# Study Guide: A Three-Helix Minibinder Against a Moritella Cas6/Cse3/CasE Protein

## The starting design and how it sits

The target is the type I-E CRISPR-associated protein Cas6/Cse3/CasE from an unclassified Moritella, a member of a family that cuts CRISPR RNA precursors into guides. The structures and outcomes below are all computed; they are plausible model predictions that no experiment has checked.

Target sequence: MLYEYILNSDLDPNEVYNLHQKVMDHYTAGGDAIVESGGNKRPIWRSMPSENGCMLLVRSLAKPLSETPSILSRELQHTLNDEVRFNVRLSLSERKPVFDDNNVQIKTTEKIVHRDNVHQWLSELLFKHGLELENCSLISECKIPMKKKKYYIIAADFVFNAKIVDLEKFEYAYKYGIGRQKAFGFGLLLGGK

Starting binder sequence: DKEFEEIFDKLYKRIKKILEKKKGPLTPSEDFFMRSGIFYALILIELGEDPDKVIEKFVDLLE

Backbone model:
């Protein structure tokens, strides 16, 4: 059983820290979150521009504490060998902390997926999640500033066609998202089914 | 940009009405997917992409 709903916000679609907090507010009671950061019930979300800011699609296994008019619960209907088509926003950059001898973070290193390797990178990522990539297109790319511009996420929006080759891994990926930076609106598989 | 958003709203409302007549109310995921498809199609056309190829991609996204 999975819950989906639409939120509207006057925030810019790329204000990912503030949008993350806005999503988590629907899962917080008396200052305590009912889902844990990095937990298996964590909501995933995707933003897009709208007239007065942005819209968010939120997907979670936990029912939100604040109901919205758009909320729907559903079961997944996919089967093995289904052909599927998704839009997904993924981070093309990796942020890796570096620690000193006292386990204090002293810097962050960045590793960027090279444009010439994007297809192979996406193919490998999807295969870990039970999807065999058939084709993909990069439809947009932008830089999202993080931690007061100490670094940037390279956000890339893909459309892809794939075949489900492992249903259990795919269903997990659908529910929990793929790739990195899921707290910041990445990794939600957005499709017609 | 006011003109872009007016075109987007007109397309969204019309396409949504057509789809809902055929299949009933859209789920939040279906509605968001349709909105994102229309939005990116319009952006690509404004950037000078071939409209026929853009429309083909958009139709594929809706199926």
């Amino acid at each position: 059983m999975l819950y989906e709903y639409i939120l509207n916000s006057d925030l810019d679609p790329n204000e990912v820290y503030n949008l993350h907090q806005k999503v988590m507010d629907h899962y917080t009671a008396g200052g305590d979150a009912i889902v844990e950061s990095g937990g298996n019930k964590r909501p995933i979300w995707r933003s897009m521009p709208s007239e007065n800011g942005c819209m968010l699609l939120v997907r979670s296994l936990a029912k939100p504490l604040s109901e919205t008019p758009s909320i729907l619960s559903r079961e997944l209907q996919h089967t093995l060998n289904d052909e599927v088509r998704f839009n997904v926003r993924l981070s093309l950059s990796e942020r890796k902390p570096v620690f000193d001898d006292n386990n204090v973070q002293i810097k962050t290193t960045e590793k960027i997926v090279h444009r010439d390797n994007v297809h192979q990178w996406l193919s490998e990522l999807l295969f870990k999640h039970g999807l065999e990539l058939e084709n993909c297109s990069l439809i947009s790319e932008c830089k999202i500033p993080m931690k007061k511009k100490k670094y940037y996420i390279i956000a890339a929006d893909f459309v892809f066609n794939a075949k489900i080759v492992d249903l259990e891994k795919f269903e997990y990926a659908y529910k929990y998202g793929i790739g990195r930076q899921k707290a910041f609106g990445f990794g939600l598989l957005l499709g017609g089914k | 940009d006011k003109e872009f958003e007016e075109i987007f709203d007109k397309l969204y409302k019309r396409i949504k009405k057509i789809l809902e007549k055929k299949k009933g109310p859209l789920t939040p995921s279906e509605d968001f997917f349709m909105r994102s498809g229309i939005f990116y199609a319009l952006i690509l056309i404004e950037l000078g992409e071939d409209p026929d190829k853009v429309i083909e991609k958009f139709v594929d996204l809706l199926e």

The binder is a 63-residue minibinder with three helices, and helix 2 supplies most of the modelled interface. Its Pro28 lies on the target's Glu4, Tyr5, Ile6, Ser70 and Leu72. Phe32 sits in a largely greasy pocket that includes the target's Ile6, Met48, Met55, Leu56, Leu57 and Leu190. Further along, Arg35 and Phe39 cover Met48, with Arg35 also on Met55 and Phe39 on Pro49, while Tyr40 reaches Ile139 and hydrogen-bonds to Asp157. Phe33 rests on the loop at Leu190, Gly191 and Gly192. At the edges, helix 1 places Glu5 close to the target's Glu51, a pairing of like charges, and helix 3 sets Leu61 against Val159.

## p.Leu61Phe

Q: Would you please tell me where the p.Leu61Phe variant, changed on helix 3, stands relative to the current lead in terms of binding the target?

A: About level with it, by prediction, so the current lead keeps Leu61. Leu61 packs on the target's Val159. Phe61 keeps that contact and adds Arg85 and Asn87. The larger ring touches more, yet the extra contact seems to bring no clear gain.

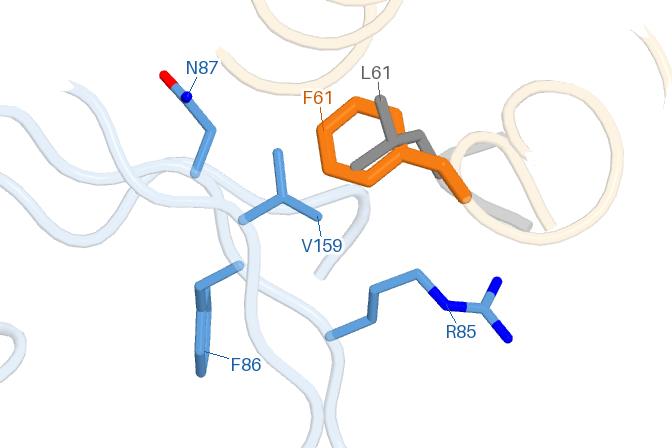
Close-up of p.Leu61Phe, with the old side chain in gray, the new one in orange and the target's Arg85, Phe86, Asn87 and Val159 in blue. Here and below, any dashes link polar atoms that lie close in one sampled model; some don't hold up in repeat predictions, and the text doesn't count them.

## p.Ser36Ile

Q: Could you kindly advise me whether p.Ser36Ile, in helix 2, weakens or strengthens the grip of this binder on the target?

A: It is predicted to strengthen it, and Ile36 joins the current lead. Ser36 is small and polar and only grazes the target's Met48 and Leu190. Ile36 packs firmly on Arg46 and Met48. A likely reason is that a larger, greasy side chain suits the neighbourhood of Met48 better.

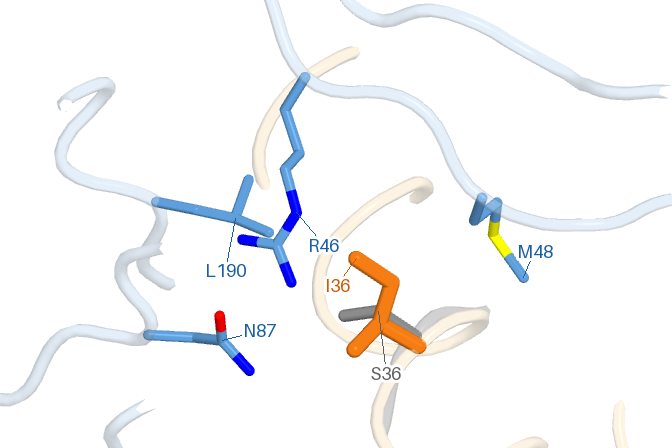
Close-up of p.Ser36Ile with the target's Arg46, Met48, Asn87 and Leu190.

## p.Glu30Ser, p.Arg35Ile and p.Glu63Lys

Q: I wonder if you could help me understand the effect of p.Glu30Ser, p.Arg35Ile and p.Glu63Lys, made together, on how well the binder recognises the target.

A: Recognition is predicted to suffer greatly, and all three changes are dropped. In the current lead, Glu30 packs on the target's Gly192, Arg35 packs on Met48 and Met55, and Glu63 at the chain's end lightly touches Arg85. For the variant, the model finds no placement it can trust, so there are no new contacts to read. Lys63 would put a positive charge near Arg85, which may not help, but the three changes cannot be separated.

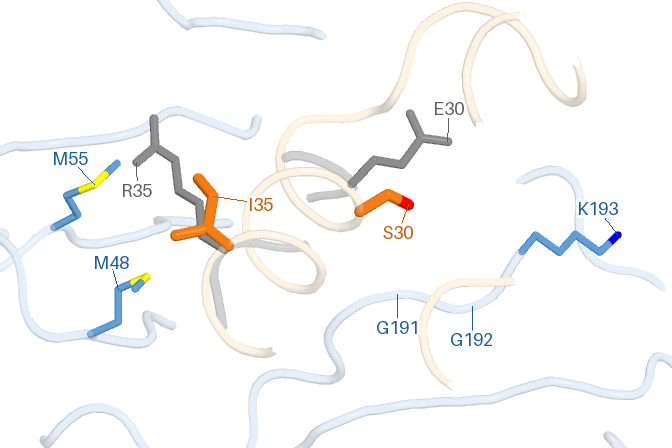
Close-up of p.Arg35Ile and p.Glu30Ser with the target's Met48, Met55, Gly191, Gly192 and Lys193.

## p.Pro28Leu

Q: In a hypothetical where the current lead acquires p.Pro28Leu, at the start of helix 2, which direction would binding move?

A: Upward, most likely, and Leu28 is carried forward. Pro28 packs on the target's Glu4, Tyr5, Ile6 and Leu72; Leu28 keeps all four and adds Leu57. Elsewhere, the binder's Phe33 gains Arg85 and Val159, and Glu30 gains Gly191, while Thr27 lets go of Leu72. The longer, flexible greasy side chain probably fills this patch more fully.

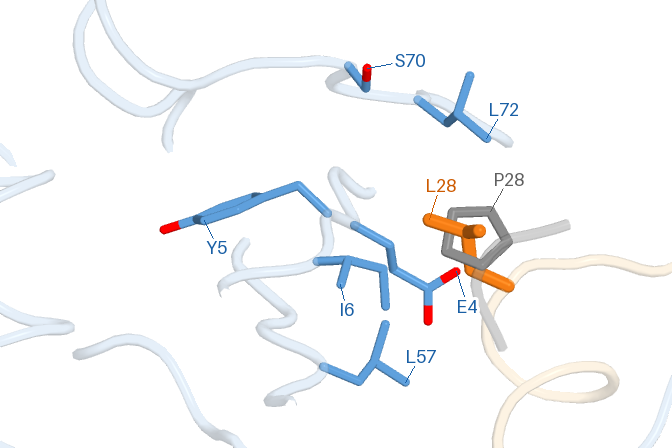
Close-up of p.Pro28Leu with the target's Glu4, Tyr5, Ile6, Leu57, Ser70 and Leu72.

## p.Glu5Asn, p.Phe32Met and p.Glu63Phe

Q: Is complex formation with the target favoured or disfavoured by p.Glu5Asn, p.Phe32Met and p.Glu63Phe, made together?

A: Favoured, the model predicts, and all three enter the current lead. Asn5 still packs on the target's Glu51, but the clash of like charges is gone, which may help. Met32 keeps Arg46, Met48, Met55, Leu56, Leu57 and Leu190 while giving up Ile6 and Ser47. Phe63 merely brushes Arg85, where Glu63 has no steady contact. Which change matters most is unresolved.

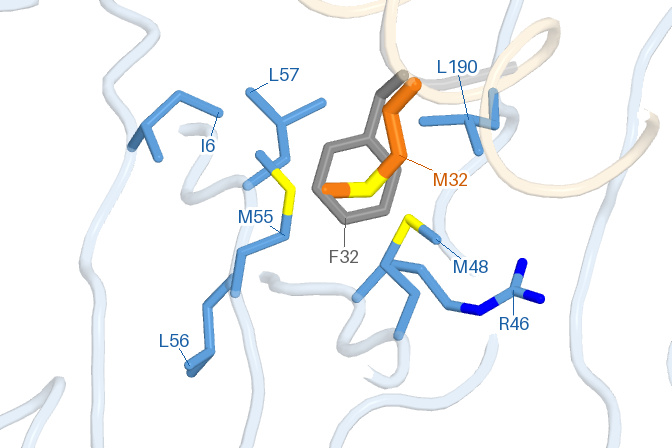
Close-up of p.Phe32Met with the target's Ile6, Arg46, Met48, Met55, Leu56, Leu57 and Leu190.

## p.Tyr40Gln

Q: What happens to binding of the target when the binder carries p.Tyr40Gln, in helix 2?

A: Binding probably deteriorates sharply, so Tyr40 stays. Tyr40 packs on the target's Ser140, whereas Gln40 has no steady contact. The whole binder shifts as well: Asn5 loses Glu51, and Leu28 loses Tyr5 and Ile6. The aromatic ring may help hold the binder in place, a role that the smaller, fully polar Gln does not fill here.

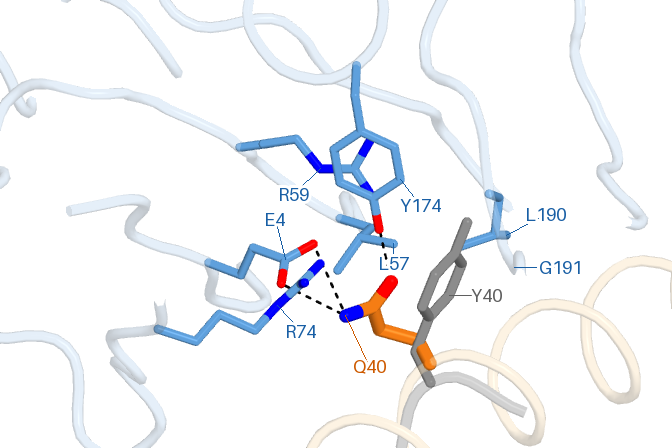
Close-up of p.Tyr40Gln, the old binder laid onto the new pose, with the target's Glu4, Leu57, Arg59, Arg74, Tyr174, Leu190 and Gly191.

## p.Ile38Val, p.Phe39Tyr and p.Leu47Ala

Q: Would you please tell me where the variant with p.Ile38Val, p.Phe39Tyr and p.Leu47Ala, all in helix 2, stands relative to the current lead in terms of binding the target?

A: Far behind it, by prediction, and none of the changes is kept. Only Phe39 touches the target beforehand, packing on Pro49; Ile38 and Leu47 have no steady contact. The variant yields no dependable pose. Trimming Ile38 and Leu47 could disturb the binder's own packing, but the contacts cannot show which change does the harm.

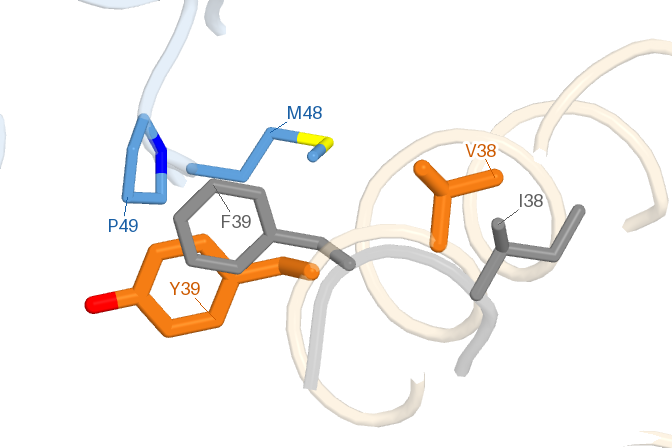
Close-up of p.Phe39Tyr and p.Ile38Val, the variant laid onto the earlier design's pose, with the target's Met48 and Pro49.

## p.Met32Trp

Q: Could you kindly advise me whether p.Met32Trp, in the middle of the helix 2 interface, weakens or strengthens the grip of this binder on the target?

A: It is predicted to weaken it, so Met32 remains. The contacts do not explain this. Trp32 keeps every target residue Met32 touches and adds Ile6 and Ser47, while Ser29 gains a hydrogen bond to Tyr174 and Tyr40 one to Asp157. Perhaps the bulky ring system fits the pocket less comfortably than flexible Met.

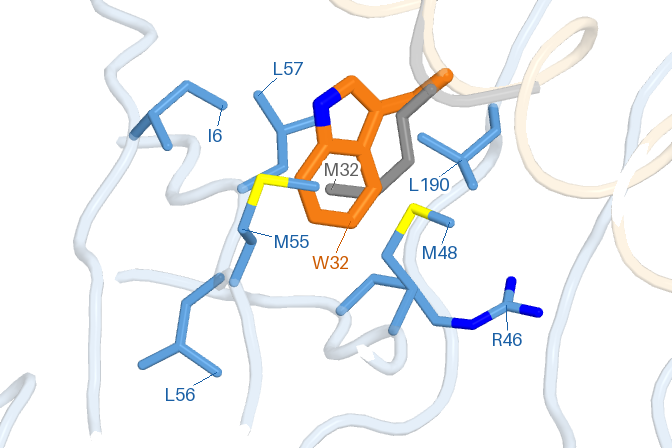
Close-up of p.Met32Trp with the target's Ile6, Arg46, Met48, Met55, Leu56, Leu57 and Leu190.

## p.Phe39Ala

Q: I wonder if you could help me understand the effect of p.Phe39Ala, in helix 2, on how well the binder recognises the target.

A: Recognition is predicted to suffer badly, and Phe39 is retained. Phe39 packs on the target's Pro49. With Ala39 the model no longer produces a pose worth trusting. This is a single change, so the loss belongs to it: Ala is probably too small to replace the ring's greasy surface.

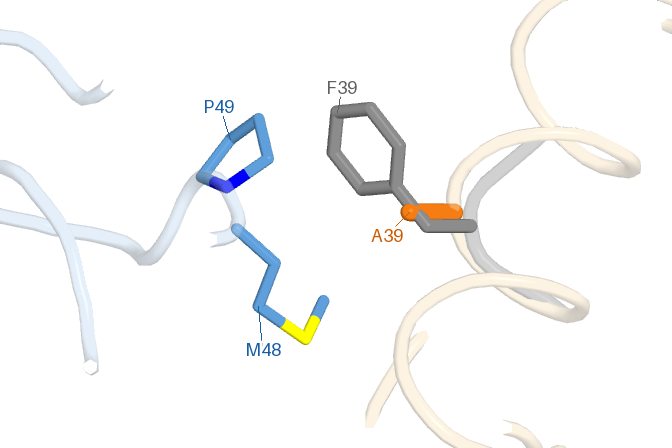
Close-up of p.Phe39Ala, the variant laid onto the earlier design's pose, with the target's Met48 and Pro49.

## p.Arg35Trp

Q: In a hypothetical where the current lead acquires p.Arg35Trp, in helix 2, which direction would binding move?

A: Downward, most likely, so Arg35 stays. Arg35 packs on the target's Met48 and Met55. Trp35 holds both, adds Ser50 and hydrogen-bonds to the backbone of Pro49. Meanwhile the neighbouring Met32 loses Leu56 and Leu57 and picks up Ile6. The bulk of Trp may cost more at Met32 than it earns locally.

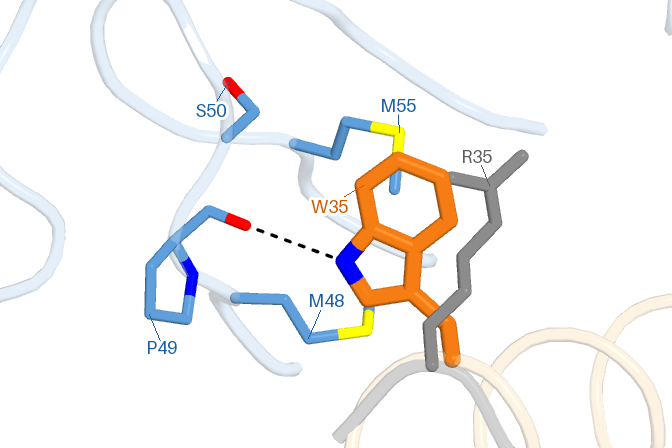
Close-up of p.Arg35Trp with the target's Met48, Pro49, Ser50 and Met55.

## p.Asp1Ser

Q: Is complex formation with the target favoured or disfavoured by p.Asp1Ser, at the loose start of the chain?

A: Neither; formation is predicted to be about the same, and the current lead keeps Asp1. Neither Asp1 nor Ser1 makes steady contact with the target, which fits the flat result.

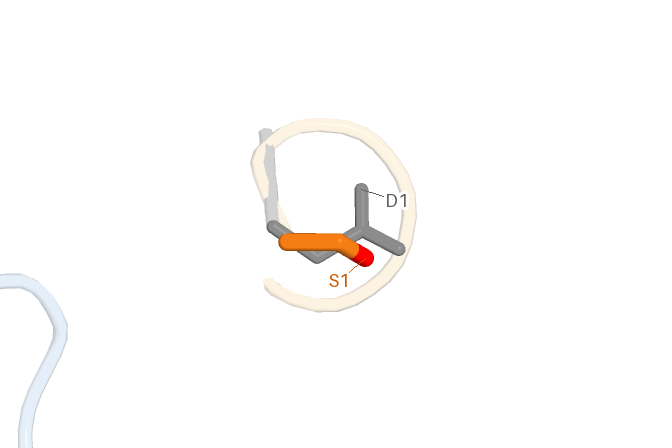
Close-up of p.Asp1Ser, where no target residue is close enough to be drawn.

## p.Leu28Val, p.Ser29Val and p.Ile36Gln

Q: What happens to binding of the target when the binder carries p.Leu28Val, p.Ser29Val and p.Ile36Gln together?

A: Binding probably deteriorates severely, and all three are rejected. Leu28 packs on the target's Glu4, Tyr5, Ile6, Leu57 and Leu72; Ser29 hydrogen-bonds to Arg59 and to the backbone of Gly191; Ile36 packs on Arg46 and Met48. In the variant the binder sits differently. Val28 now meets Val159, Val29 meets Met48, Asn87 and Ile139, and Gln36 meets Leu57 and Leu190 and hydrogen-bonds to the backbone of Gly191. Val29 cannot make the side-chain hydrogen bonds of Ser29, which may contribute, but the blame cannot be divided.

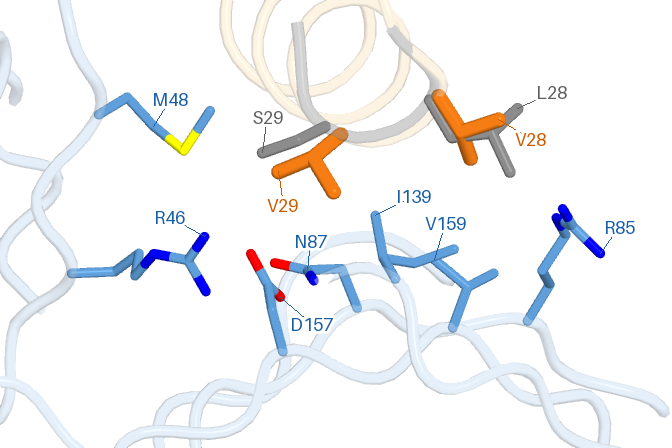
Close-up of p.Ser29Val and p.Leu28Val, the old binder laid onto the new pose, with the target's Arg46, Met48, Arg85, Asn87, Ile139, Asp157 and Val159.

## p.Ser29Leu, p.Glu30Gln and p.Arg35Ala

Q: Would you please tell me where the variant with p.Ser29Leu, p.Glu30Gln and p.Arg35Ala stands relative to the current lead in terms of binding the target?

A: Far behind, by prediction, so the current lead is unchanged. Ser29 hydrogen-bonds to the target's Arg59 and the backbone of Gly191, Glu30 packs on Gly191, and Arg35 packs on Met48 and Met55. No reliable pose emerges for the variant. Leu29 cannot form the side-chain hydrogen bonds and Ala35 is much shorter than Arg; either could matter.

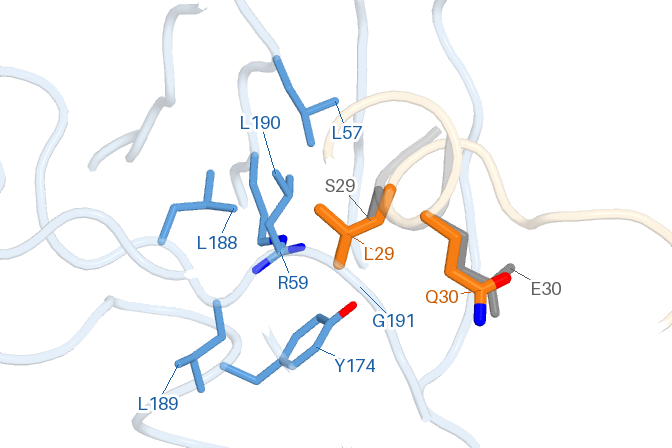
Close-up of p.Ser29Leu and p.Glu30Gln, the variant laid onto the earlier design's pose, with the target's Leu57, Arg59, Tyr174, Leu188, Leu189, Leu190 and Gly191.

## p.Phe33Tyr

Q: Could you kindly advise me whether p.Phe33Tyr, in helix 2, weakens or strengthens the grip of this binder on the target?

A: Neither; the grip is predicted to be essentially unchanged, and Phe33 stays. Phe33 packs on the target's Arg85, Phe86, Asn87, Val159, Leu190 and Gly191. Tyr33 keeps all of these except Val159. The aromatic ring common to both probably does most of the work.

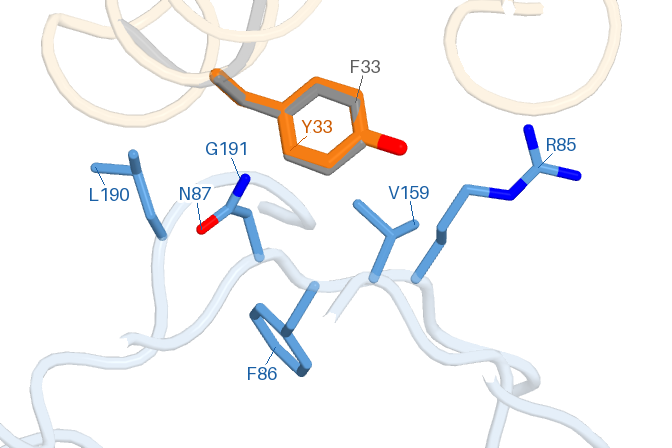
Close-up of p.Phe33Tyr with the target's Arg85, Phe86, Asn87, Val159, Leu190 and Gly191.

## p.Glu30Asn, p.Arg35Tyr and p.Phe39Leu

Q: I wonder if you could help me understand the effect of p.Glu30Asn, p.Arg35Tyr and p.Phe39Leu, made together in helix 2, on how well the binder recognises the target.

A: Recognition is predicted to suffer badly, and none of the three is adopted. Glu30 packs on the target's Gly191, Arg35 on Met48 and Met55, and Phe39 on Pro49. The variant gives no pose firm enough to interpret. Leu39 is greasy but lacks an aromatic ring, which may count against it, though the other two changes could be equally responsible.

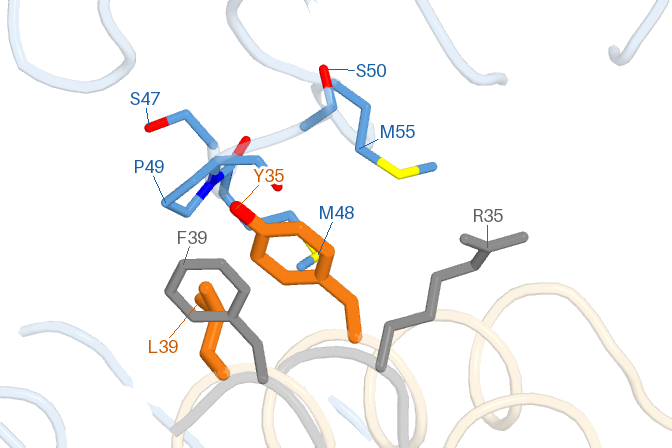
Close-up of p.Arg35Tyr and p.Phe39Leu, the variant laid onto the earlier design's pose, with the target's Ser47, Met48, Pro49, Ser50 and Met55.

## The design that leads overall

The best design overall is the starting binder with p.Glu5Asn, p.Pro28Leu, p.Phe32Met, p.Ser36Ile and p.Glu63Phe. It is predicted to bind far better than the start, and its modelled interface is a confident one.

Final binder sequence: DKEFNEIFDKLYKRIKKILEKKKGPLTLSEDMFMRIGIFYALILIELGEDPDKVIEKFVDLLF

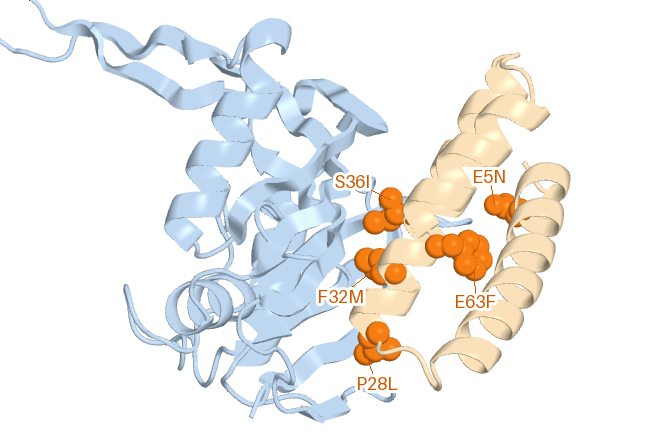
The whole final complex, with the target in pale blue, the binder in pale orange and the side chains that differ from the start as orange spheres.

## What this target wants from a binder

The predictions favor one well-packed helix, helix 2, laid across a mostly greasy surface. Position 28 favors Leu over Pro, against the target's Tyr5, Ile6, Leu57 and Leu72. Position 36 favors greasy Ile over small, polar Ser beside Met48. At position 32, flexible Met is preferred to Trp; its advantage over Phe is less certain, because that change came with two others.

Aromatic side chains suit several places. Position 39 needs more than Ala against Pro49, and Phe is the safest choice, since Tyr and Leu failed only in company. Tyr40 is strongly preferred to Gln. Position 33 accepts Phe or Tyr, and position 61 tolerates Leu or Phe against Val159.

Arg35 is preferred to Trp beside Met48 and Met55; Ile, Ala and Tyr appear only in failed combinations. Ser29, with its side-chain hydrogen bonds, and Glu30 are best left alone, although neither has been tested by itself. Near the target's Glu51, an uncharged Asn looks more sensible than Glu, again without isolated proof. Position 1 seems free to vary.

What to avoid, on these predictions, is shaving down the Phe39 contact, replacing Tyr40 with a non-aromatic polar residue, or assuming that a bigger side chain with more contacts must bind better: Trp at positions 32 and 35 suggests otherwise.